Student: The target is a cyclic nucleotide-binding domain-containing protein from bacteria, and the binder is a nanobody, with both chains numbered sequentially.
Target sequence: MVEIDPFLILEEEEYEDGDVILKEGTSTDWIYIILEGRVRIQKSTPKGVVSITTLGEERVVGEMAFLEKGKVPRAASAVALGYVRLGVLDHDKLTKEYDSLSPVFKKLILTLVRRLRYVTDAAVRFITKQ
Starting nanobody, the first working design: QVQLVESGGGLVQAGGSLRLSCAASGSTDNLVVMGWYRQAPGKERELVAAILVKFGTTYYADSVKGRFTISRDNAKNTVYLQMNSLKPEDTAVYYCAAKRLGVNYPYWGQGTQVTVSS

The predicted pose of the binder on its target:
């Protein structure tokens, strides 16, 4: 996935430094593309907040919860680093496209999502010496 | 409702230039994105260029980057496509498209023919 069709964008949202865009533990499945600025992905631990990665322009945010159809709480929070503009992606159109995939391809995608969640959790435990 | 009217198509020799215009009318106060698609005979309609209305962010298909420029006149609700260094493979019907906030489908113009001769 290299480039997103801009006609998938339903609206634009602006955020200021430190604003929480997506909250860890929620069951929402909104999905976004970064139009301007940077977004930090972070996870809470008993020893504090761990930064997992930072995403820049043209990167998608919220894809894991979207692919899991909101049935698994969000694995991490997304927080604005400075000024951020996001495009809200067309959830209905993306859902129709996902639902039209073969059962095998859907299983492949969900396998990757579960592995990413597992690896992320393991990395955080290692960093915090758990 | 949104009506889109294209103009500026025609016949041009390879290496030449054309400028397409698309005037939007009707309920234009909540347009989110405007742009151009093209369709050659026997091919699927494909995105050429788009501009986000609020901040003017532009997008281009790889095949036209560096040759085509999209721009918008906010006062007139008009988008333009400046097409330079035209090639025969740019031959297609060019359609203006716009998407309005809260509407599930884009609006389309009638199309304008662009023909690039060798």
């Amino acid at each position: 996935m290299v480039e997103i069709d801009p006609f998938l964008i339903l609206e634009e949202e602006e955020y200021e430094d430190g604003d929480v865009i997506l909250k860890e533990g929620t069951s929402t499945d909104w999905i976004y593309i970064i139009l301007e600025g940077r977004v930090r992905i972070q996870k809470s631990t008993p020893k504090g907040v761990v930064s997992i990665t930072t995403l820049g322009e043209e990167r998608v945010v919220g894809e894991m919860a979207f692919l899991e159809k909101g049935k698994v709480p969000r694995a991490a929070s997304a927080v604005a680093l400075g000024y951020v503009r996001l495009g809200v992606l067309d959830h209905d159109k993306l859902t129709k496209e996902y639902d039209s995939l073969s059962p095998v391809f859907k299983k492949l995608i969900l396998t990757l999502v579960r592995r990413l969640r597992y690896v992320t959790d393991a990395a955080v435990r290692f960093i915090t010496k758990q | 409702q949104v009506q889109l009217v294209e103009s500026g198509g025609g016949l041009v020799q390879a290496g030449g230039s054309l400028r397409l215009s698309c005037a939007a009318s009707g309920s234009t106060d909540n347009l989110v994105v405007m742009g151009w698609y093209r369709q050659a005979p026997g091919k699927e309609r494909e995105l050429v260029a788009a501009i986000l209305v609020k901040f003017g962010t532009t997008y281009y298909a790889d095949s036209v980057k560096g040759r085509f420029t999209i721009s918008r006149d906010n006062a007139k609700n008009t988008v333009y496509l400046q097409m330079n260094s035209l090639k025969p493979e740019d031959t297609a019907v060019y359609y203006c498209a716009a998407k309005r906030l809260g509407v599930n489908y884009p609006y389309w113009g009638q199309g304008t023919q662009v023909t690039v001769s060798s």

Tutor: Everything we say about structure and binding here is computed: the complexes are predicted models, judged at the interface, and nothing has been measured.

Student: Take Gly35 to Val, in CDR1. If the working design acquires this mutation, which direction would binding move?

Tutor: Downward, most likely, and by a large margin in the predictions, so Gly35 stays. In the working design, Gly35 only just reaches the target's Phe7. With Val35 the model gives no trustworthy placement of the nanobody, so there are no new contacts to read. A plausible reason is size: glycine has no side chain, and valine adds bulk close to Phe7.

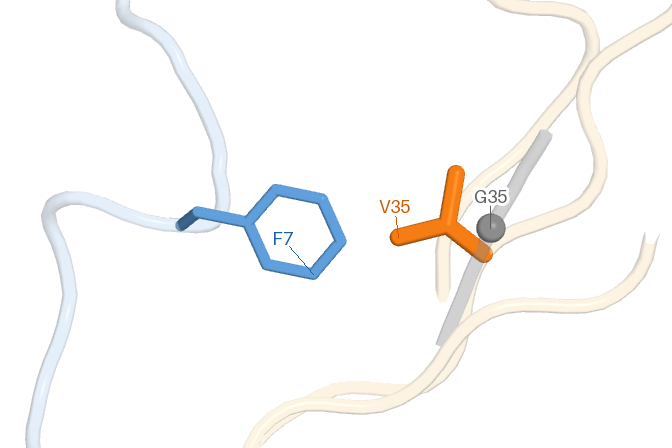
Gly35 to Val near the target's Phe7, with the old side chain in gray, the new one in orange and the target in blue. Dashes in these pictures mark polar contacts in a single prediction; the text follows the consensus of the predictions, so the two can differ.

Student: Next, Leu52 to Met in CDR2. Would you label that variant gain, loss or neutral?

Tutor: Neutral, as predicted, so the working design keeps Leu52. Leu52 packs against the target's Ile9 and Leu35. Met52 holds Ile9 but trades Leu35 for Glu12, and the binder's Lys54 loses its salt bridge with Glu14. Both side chains are hydrophobic and similar in size, which may be why the swap is tolerated.

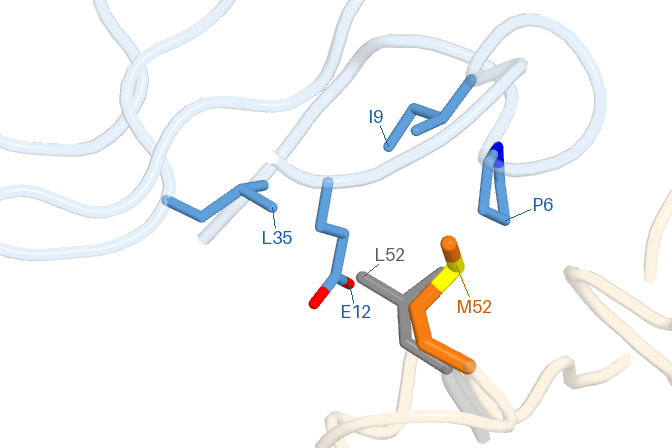
Leu52 to Met, shown with the target's Pro6, Ile9, Glu12 and Leu35.

Student: What about Ala50 to Phe, also in CDR2? Does it hurt binding?

Tutor: Yes, the predictions say it hurts binding badly, and Ala50 is retained. Ala50 is a small residue resting on the target's Pro6. The Phe50 variant has no reliable modelled pose, so its contacts are unknown. The likely problem is fitting a large ring where a single methyl group sat.

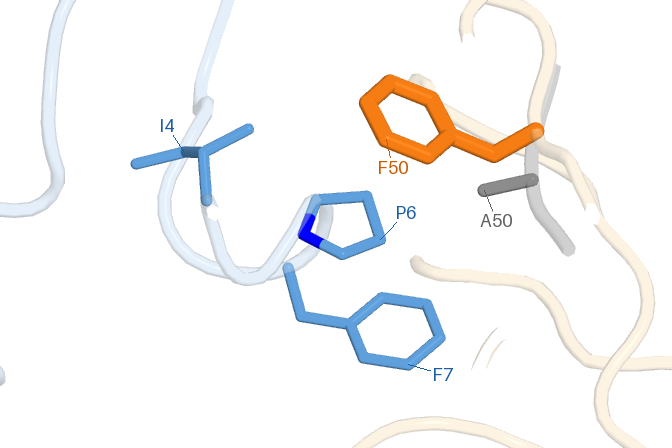
Ala50 to Phe, shown with the target's Ile4, Pro6 and Phe7.

Student: Val32 to Leu, in CDR1: is it a neutral change as far as binding goes?

Tutor: No, it's predicted to be beneficial, a plain gain, so Leu32 joins the working design. Val32 touches only the target's Leu10, whereas Leu32 packs on Ile9, Leu10 and Glu12. The surroundings shift too: Ala50 now reaches Phe7 as well as Pro6, while Tyr37 gives up a hydrogen bond to Asp5. The longer hydrophobic side chain probably helps by covering more of this strand edge.

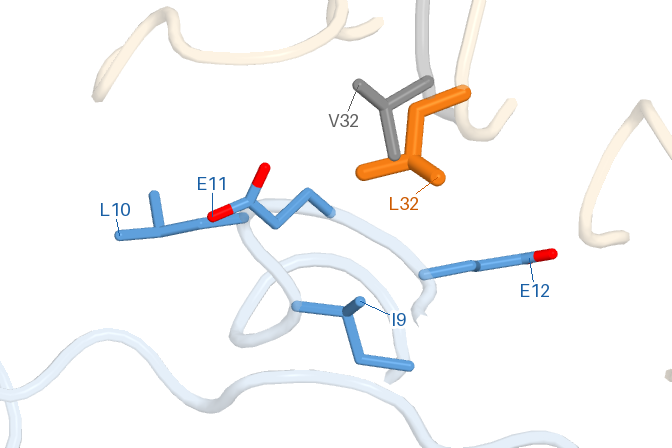
Val32 to Leu, shown with the target's Ile9, Leu10, Glu11 and Glu12.

Student: Now a double variant on that design: Ala50 to Tyr in CDR2 with Ala97 to Met in CDR3. Is binding tightened or loosened?

Tutor: Loosened, by the look of the predictions, and heavily; both alanines stay. Ala50 packs on the target's Pro6 and Phe7, and Ala97 packs on Phe7. The variant has no dependable pose. Both mutations add bulk around Phe7, which may be the trouble. This variant can't divide the blame, although Phe50 alone was also a large predicted loss.

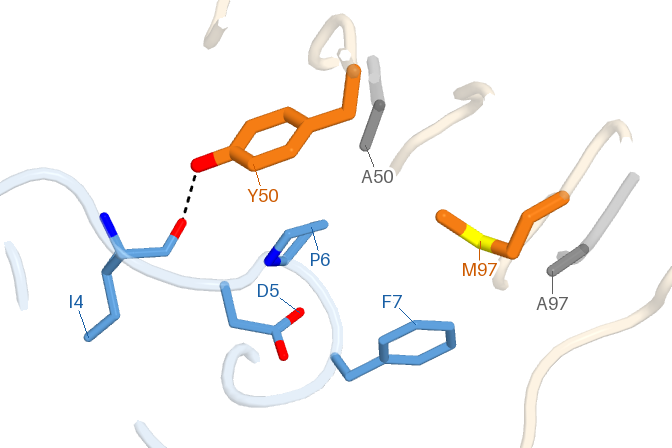
Ala50 to Tyr and Ala97 to Met, shown with the target's Ile4, Asp5, Pro6 and Phe7.

Student: Thr58 to Asp, in CDR2. In a hypothetical where the working design acquires it, where does binding go?

Tutor: Probably nowhere; the prediction stays flat, and Thr58 remains. Residue 58 meets the target through a hydrogen bond between its own backbone and that of Val2, and Asp58 keeps it. Since that contact doesn't use the side chain, the indifference makes sense.

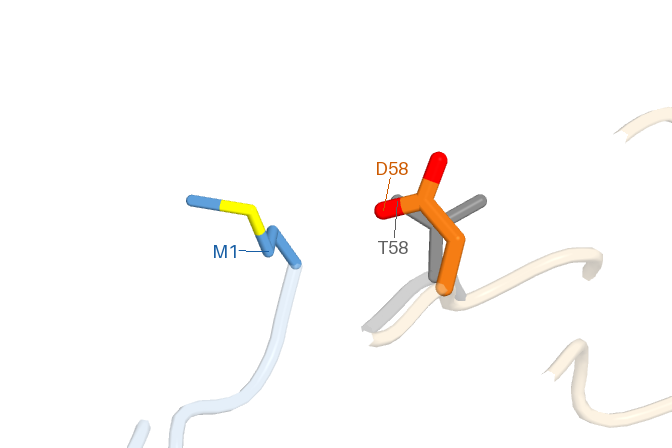
Thr58 to Asp, shown with the target's Met1.

Student: Another CDR2 pair: Thr57 to Ser and Tyr59 to Pro. Gain, loss or neutral?

Tutor: Loss, and a large one in the predictions, so neither is kept. Thr57 packs on the target's Met1 and Val2, while Tyr59 spreads over Val2, Glu3, Ile4 and Pro6. The variant's modelled pose can't be trusted. Losing Tyr59's broad aromatic surface is a reasonable suspect, but the two mutations were never separated.

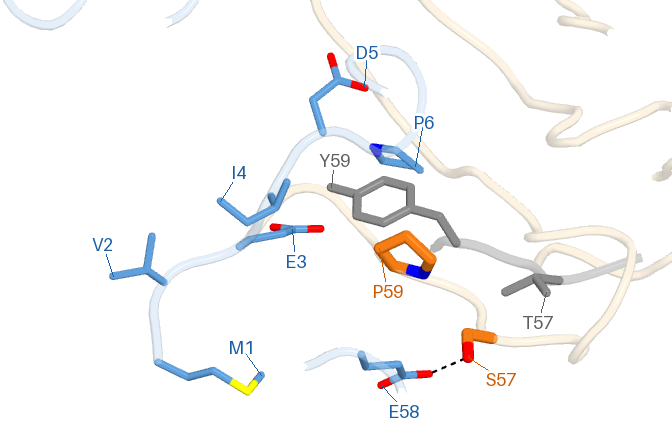
Thr57 to Ser and Tyr59 to Pro, shown with the target's Met1, Val2, Glu3, Ile4, Asp5, Pro6 and Glu58.

Student: In CDR3, Leu101 to Val. Does it hurt binding?

Tutor: No, it's predicted to help, a plain gain, and Val101 is carried forward. Leu101 packs on the target's Glu11, and so does Val101. The listed contacts are the same before and after, so they don't explain the improvement.

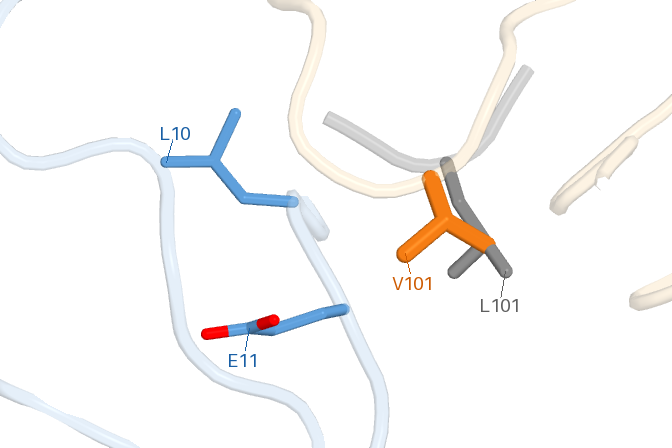
Leu101 to Val, shown with the target's Leu10 and Glu11.

Student: Val33 to Ile, in CDR1: is that a neutral change?

Tutor: Yes, neutral by prediction, and the working design keeps Val33. Either side chain packs on the target's Pro6 and Phe7. Around Ile33, Tyr37 regains its hydrogen bond to Asp5, and Leu47 moves from Asp5 to Pro6, but Ala50 and Leu52 let go of Pro6. These gains and losses may roughly cancel.

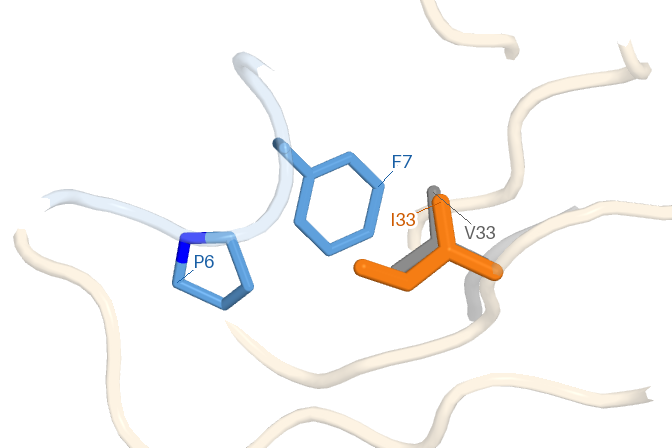
Val33 to Ile, shown with the target's Pro6 and Phe7.

Student: Its neighbour, Met34 to Ile. Is binding tightened or loosened?

Tutor: Seemingly neither, according to the predictions, so Met34 stays. Met34 makes only marginal contact with the target's Phe7, and Ile34 does the same. One hydrophobic residue replaces another at the fringe, so little should change.

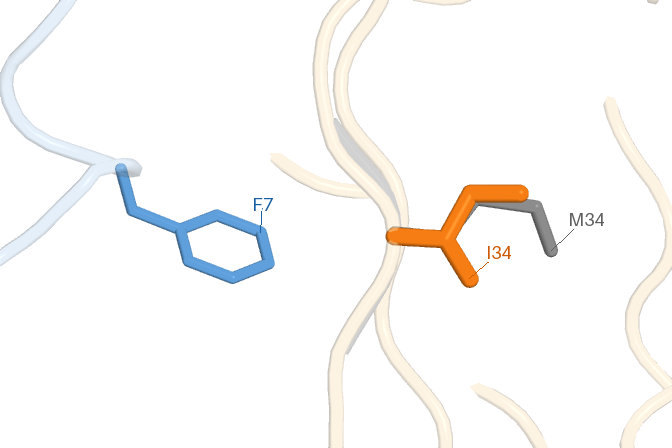
Met34 to Ile, shown with the target's Phe7.

Student: Phe55 to Tyr, in CDR2. If the working design acquires it, which way would binding move?

Tutor: Probably nowhere; it's predicted to stay flat, and Phe55 is kept. Phe55 packs on the target's Glu14 and Arg85. Tyr55 keeps both and adds a hydrogen bond to Glu14. The aromatic ring is preserved, which fits the steady result, but the extra bond brings no predicted benefit.

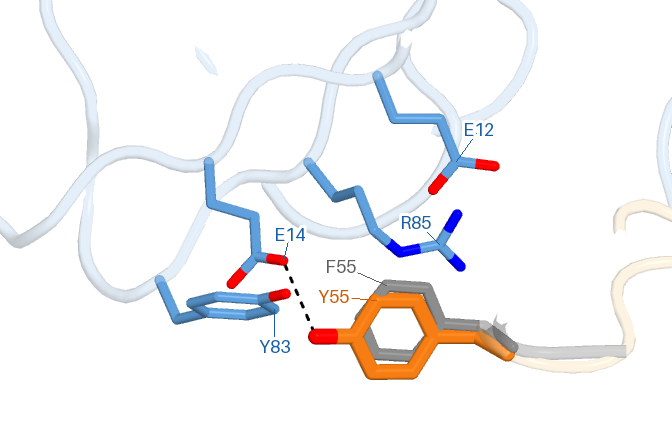
Phe55 to Tyr, shown with the target's Glu12, Glu14, Tyr83 and Arg85.

Student: Leu52 to Val together with Lys54 to Ile, both in CDR2. Gain, loss or neutral?

Tutor: Loss, and a large predicted one; the working design is unchanged. Leu52 packs on the target's Pro6, Ile9 and Leu35, and Lys54 forms a salt bridge with Glu14. The variant has no credible pose. Ile54 can't carry the charge that pairs with Glu14, yet the Met52 variant lost that same bridge and stayed level, so this alone is a doubtful explanation. The shares of the two mutations remain unknown.

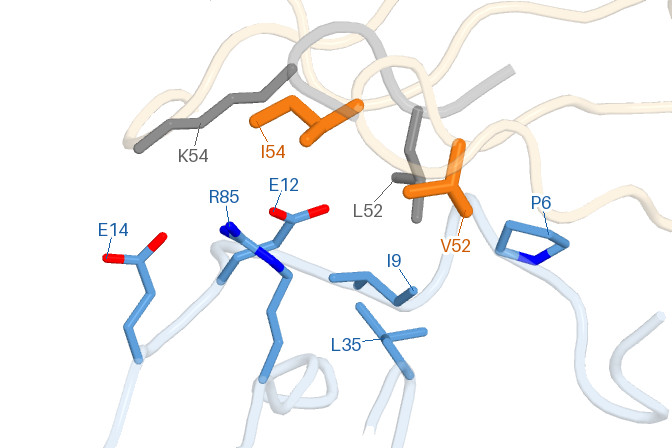
Leu52 to Val and Lys54 to Ile, shown with the target's Pro6, Ile9, Glu12, Glu14, Leu35 and Arg85.

Student: Thr57 to Asp in CDR2, paired with Gly102 to Leu in CDR3. Does this hurt binding?

Tutor: No, the pair is predicted to help, a plain gain, and both mutations enter the working design. Thr57 packs on the target's Met1 and Val2 and hydrogen-bonds to Arg85. Asp57 keeps Val2 and forms a salt bridge with Arg85, a natural match of opposite charges. Leu102 keeps Gly102's backbone-to-backbone hydrogen bond with Leu10 and adds packing on Glu11. Either change could be responsible, or both.

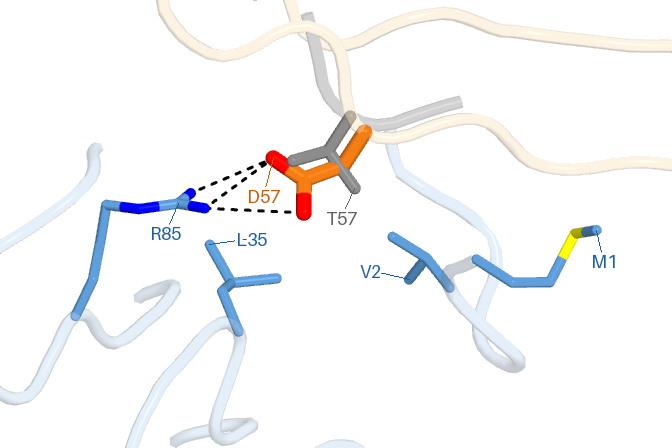
Thr57 to Asp, shown with the target's Met1, Val2, Leu35 and Arg85.

Student: Lys99 to Tyr, in CDR3. Is it neutral for binding?

Tutor: No, it's predicted to be strongly detrimental, so Lys99 stays. Its side chain hydrogen-bonds to the backbone of the target's Phe7 and Ile9, and it also packs on Phe7. With Tyr99 the model finds no convincing pose. Replacing a long, charged chain with a bulky aromatic ring probably disrupts that arrangement.

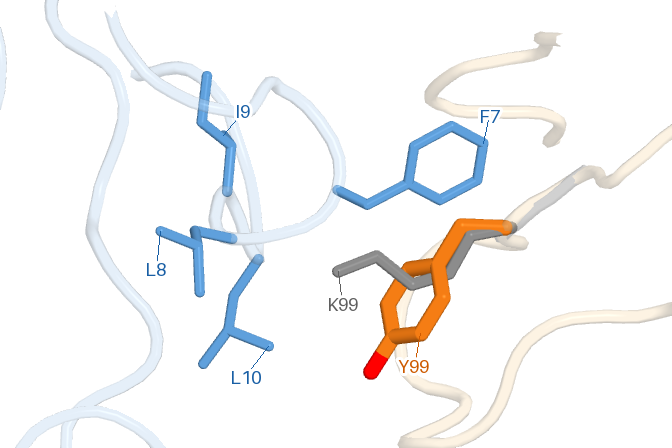
Lys99 to Tyr, with the variant laid onto the earlier design's pose, shown with the target's Phe7, Leu8, Ile9 and Leu10.

Student: Leu32 to Tyr in CDR1, with Phe55 to Gly in CDR2. Tightened or loosened?

Tutor: Loosened, by the look of the predictions, and by a lot; Leu32 and Phe55 remain. Tyr32 actually gains contacts: it hydrogen-bonds to the backbone of the target's Ile9 and Leu10 and packs from Ile9 through Glu12. Gly55, however, scarcely reaches Arg85, where Phe55 had packed. In CDR3, Lys99 loses its hydrogen bond to Ile9, and Leu102 loses both its backbone bond to Leu10 and its packing on Glu11. Those losses may outweigh Tyr32's gains, but the pair can't be untangled.

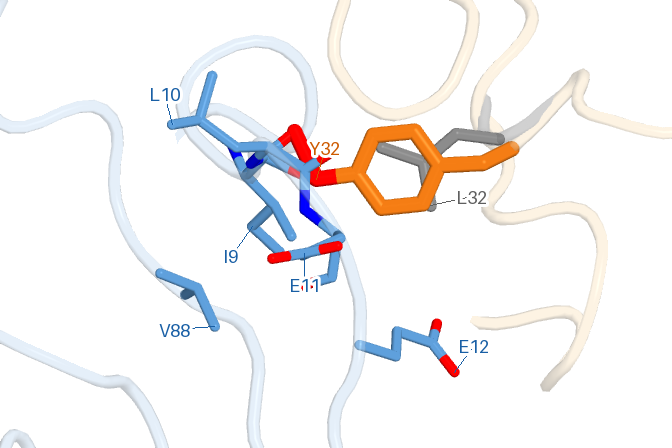
Leu32 to Tyr, shown with the target's Ile9, Leu10, Glu11, Glu12 and Val88.

Student: Phe55 to Ile in CDR2, with Leu102 to Phe in CDR3. Which direction would binding move?

Tutor: Downward, most likely, with a large predicted drop, so neither is adopted. Ile55 still packs on the target's Arg85 and adds Leu35, and Phe102 keeps Leu102's contacts with Leu10 and Glu11. What disappears is the salt bridge between Asp57 and Arg85. Losing that charge pairing may contribute, though it hardly proves the cause of so large a fall, and the mutations weren't tested apart.

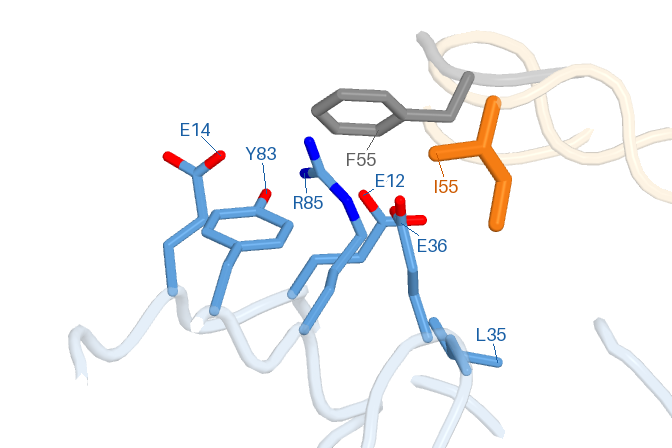
Phe55 to Ile, shown with the target's Glu12, Glu14, Leu35, Glu36, Tyr83 and Arg85.

Student: So which design is best overall?

Tutor: The one carrying Leu32, Asp57, Val101 and Leu102, predicted to be far better than the starting nanobody.
Final nanobody: QVQLVESGGGLVQAGGSLRLSCAASGSTDNLLVMGWYRQAPGKERELVAAILVKFGDTYYADSVKGRFTISRDNAKNTVYLQMNSLKPEDTAVYYCAAKRVLVNYPYWGQGTQVTVSS

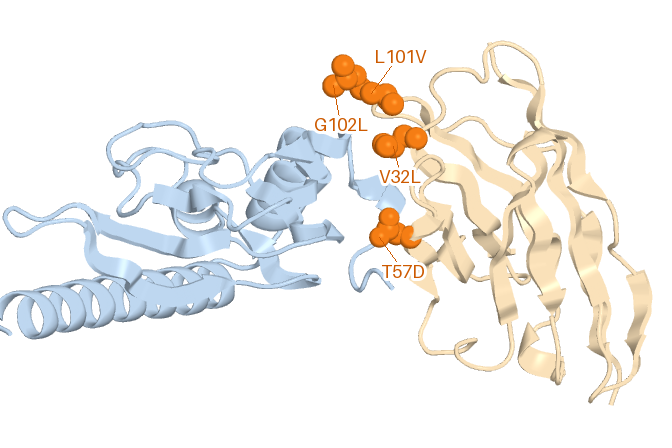
The whole final complex, with the target in pale blue, the binder in pale orange and the side chains that differ from the start as orange spheres.

Student: What does this target want from a binder?

Tutor: The predictions favor a snug, mostly hydrophobic surface around the target's Pro6 and Phe7. Keep residue 50 as alanine and residue 35 as glycine, because added bulk there was costly. Val33 works, and Ile33 does equally well. Lys99 is worth protecting for its hydrogen bonds to the target's backbone.

Along Ile9 to Glu11, leucine at 32 is favored over valine, and valine at 101 over leucine, though the contacts don't explain the second preference. Position 52 accepts leucine or methionine. Leu102 adds packing on Glu11, but its benefit was seen only alongside Asp57.

At Arg85, an acidic residue at 57 makes chemical sense, with that same doubt about credit. Position 55 accepts Phe or Tyr; Gly and Ile appeared only in losing pairs, so an aromatic residue is the safer choice. Tyr59 also looks worth keeping for its broad contact near Pro6, though its replacement was tested only with a second mutation. Thr58 and Met34 tolerated the single changes tried, so they seem less critical. Above all, avoid crowding Phe7, and don't assume that an extra hydrogen bond will improve predicted binding.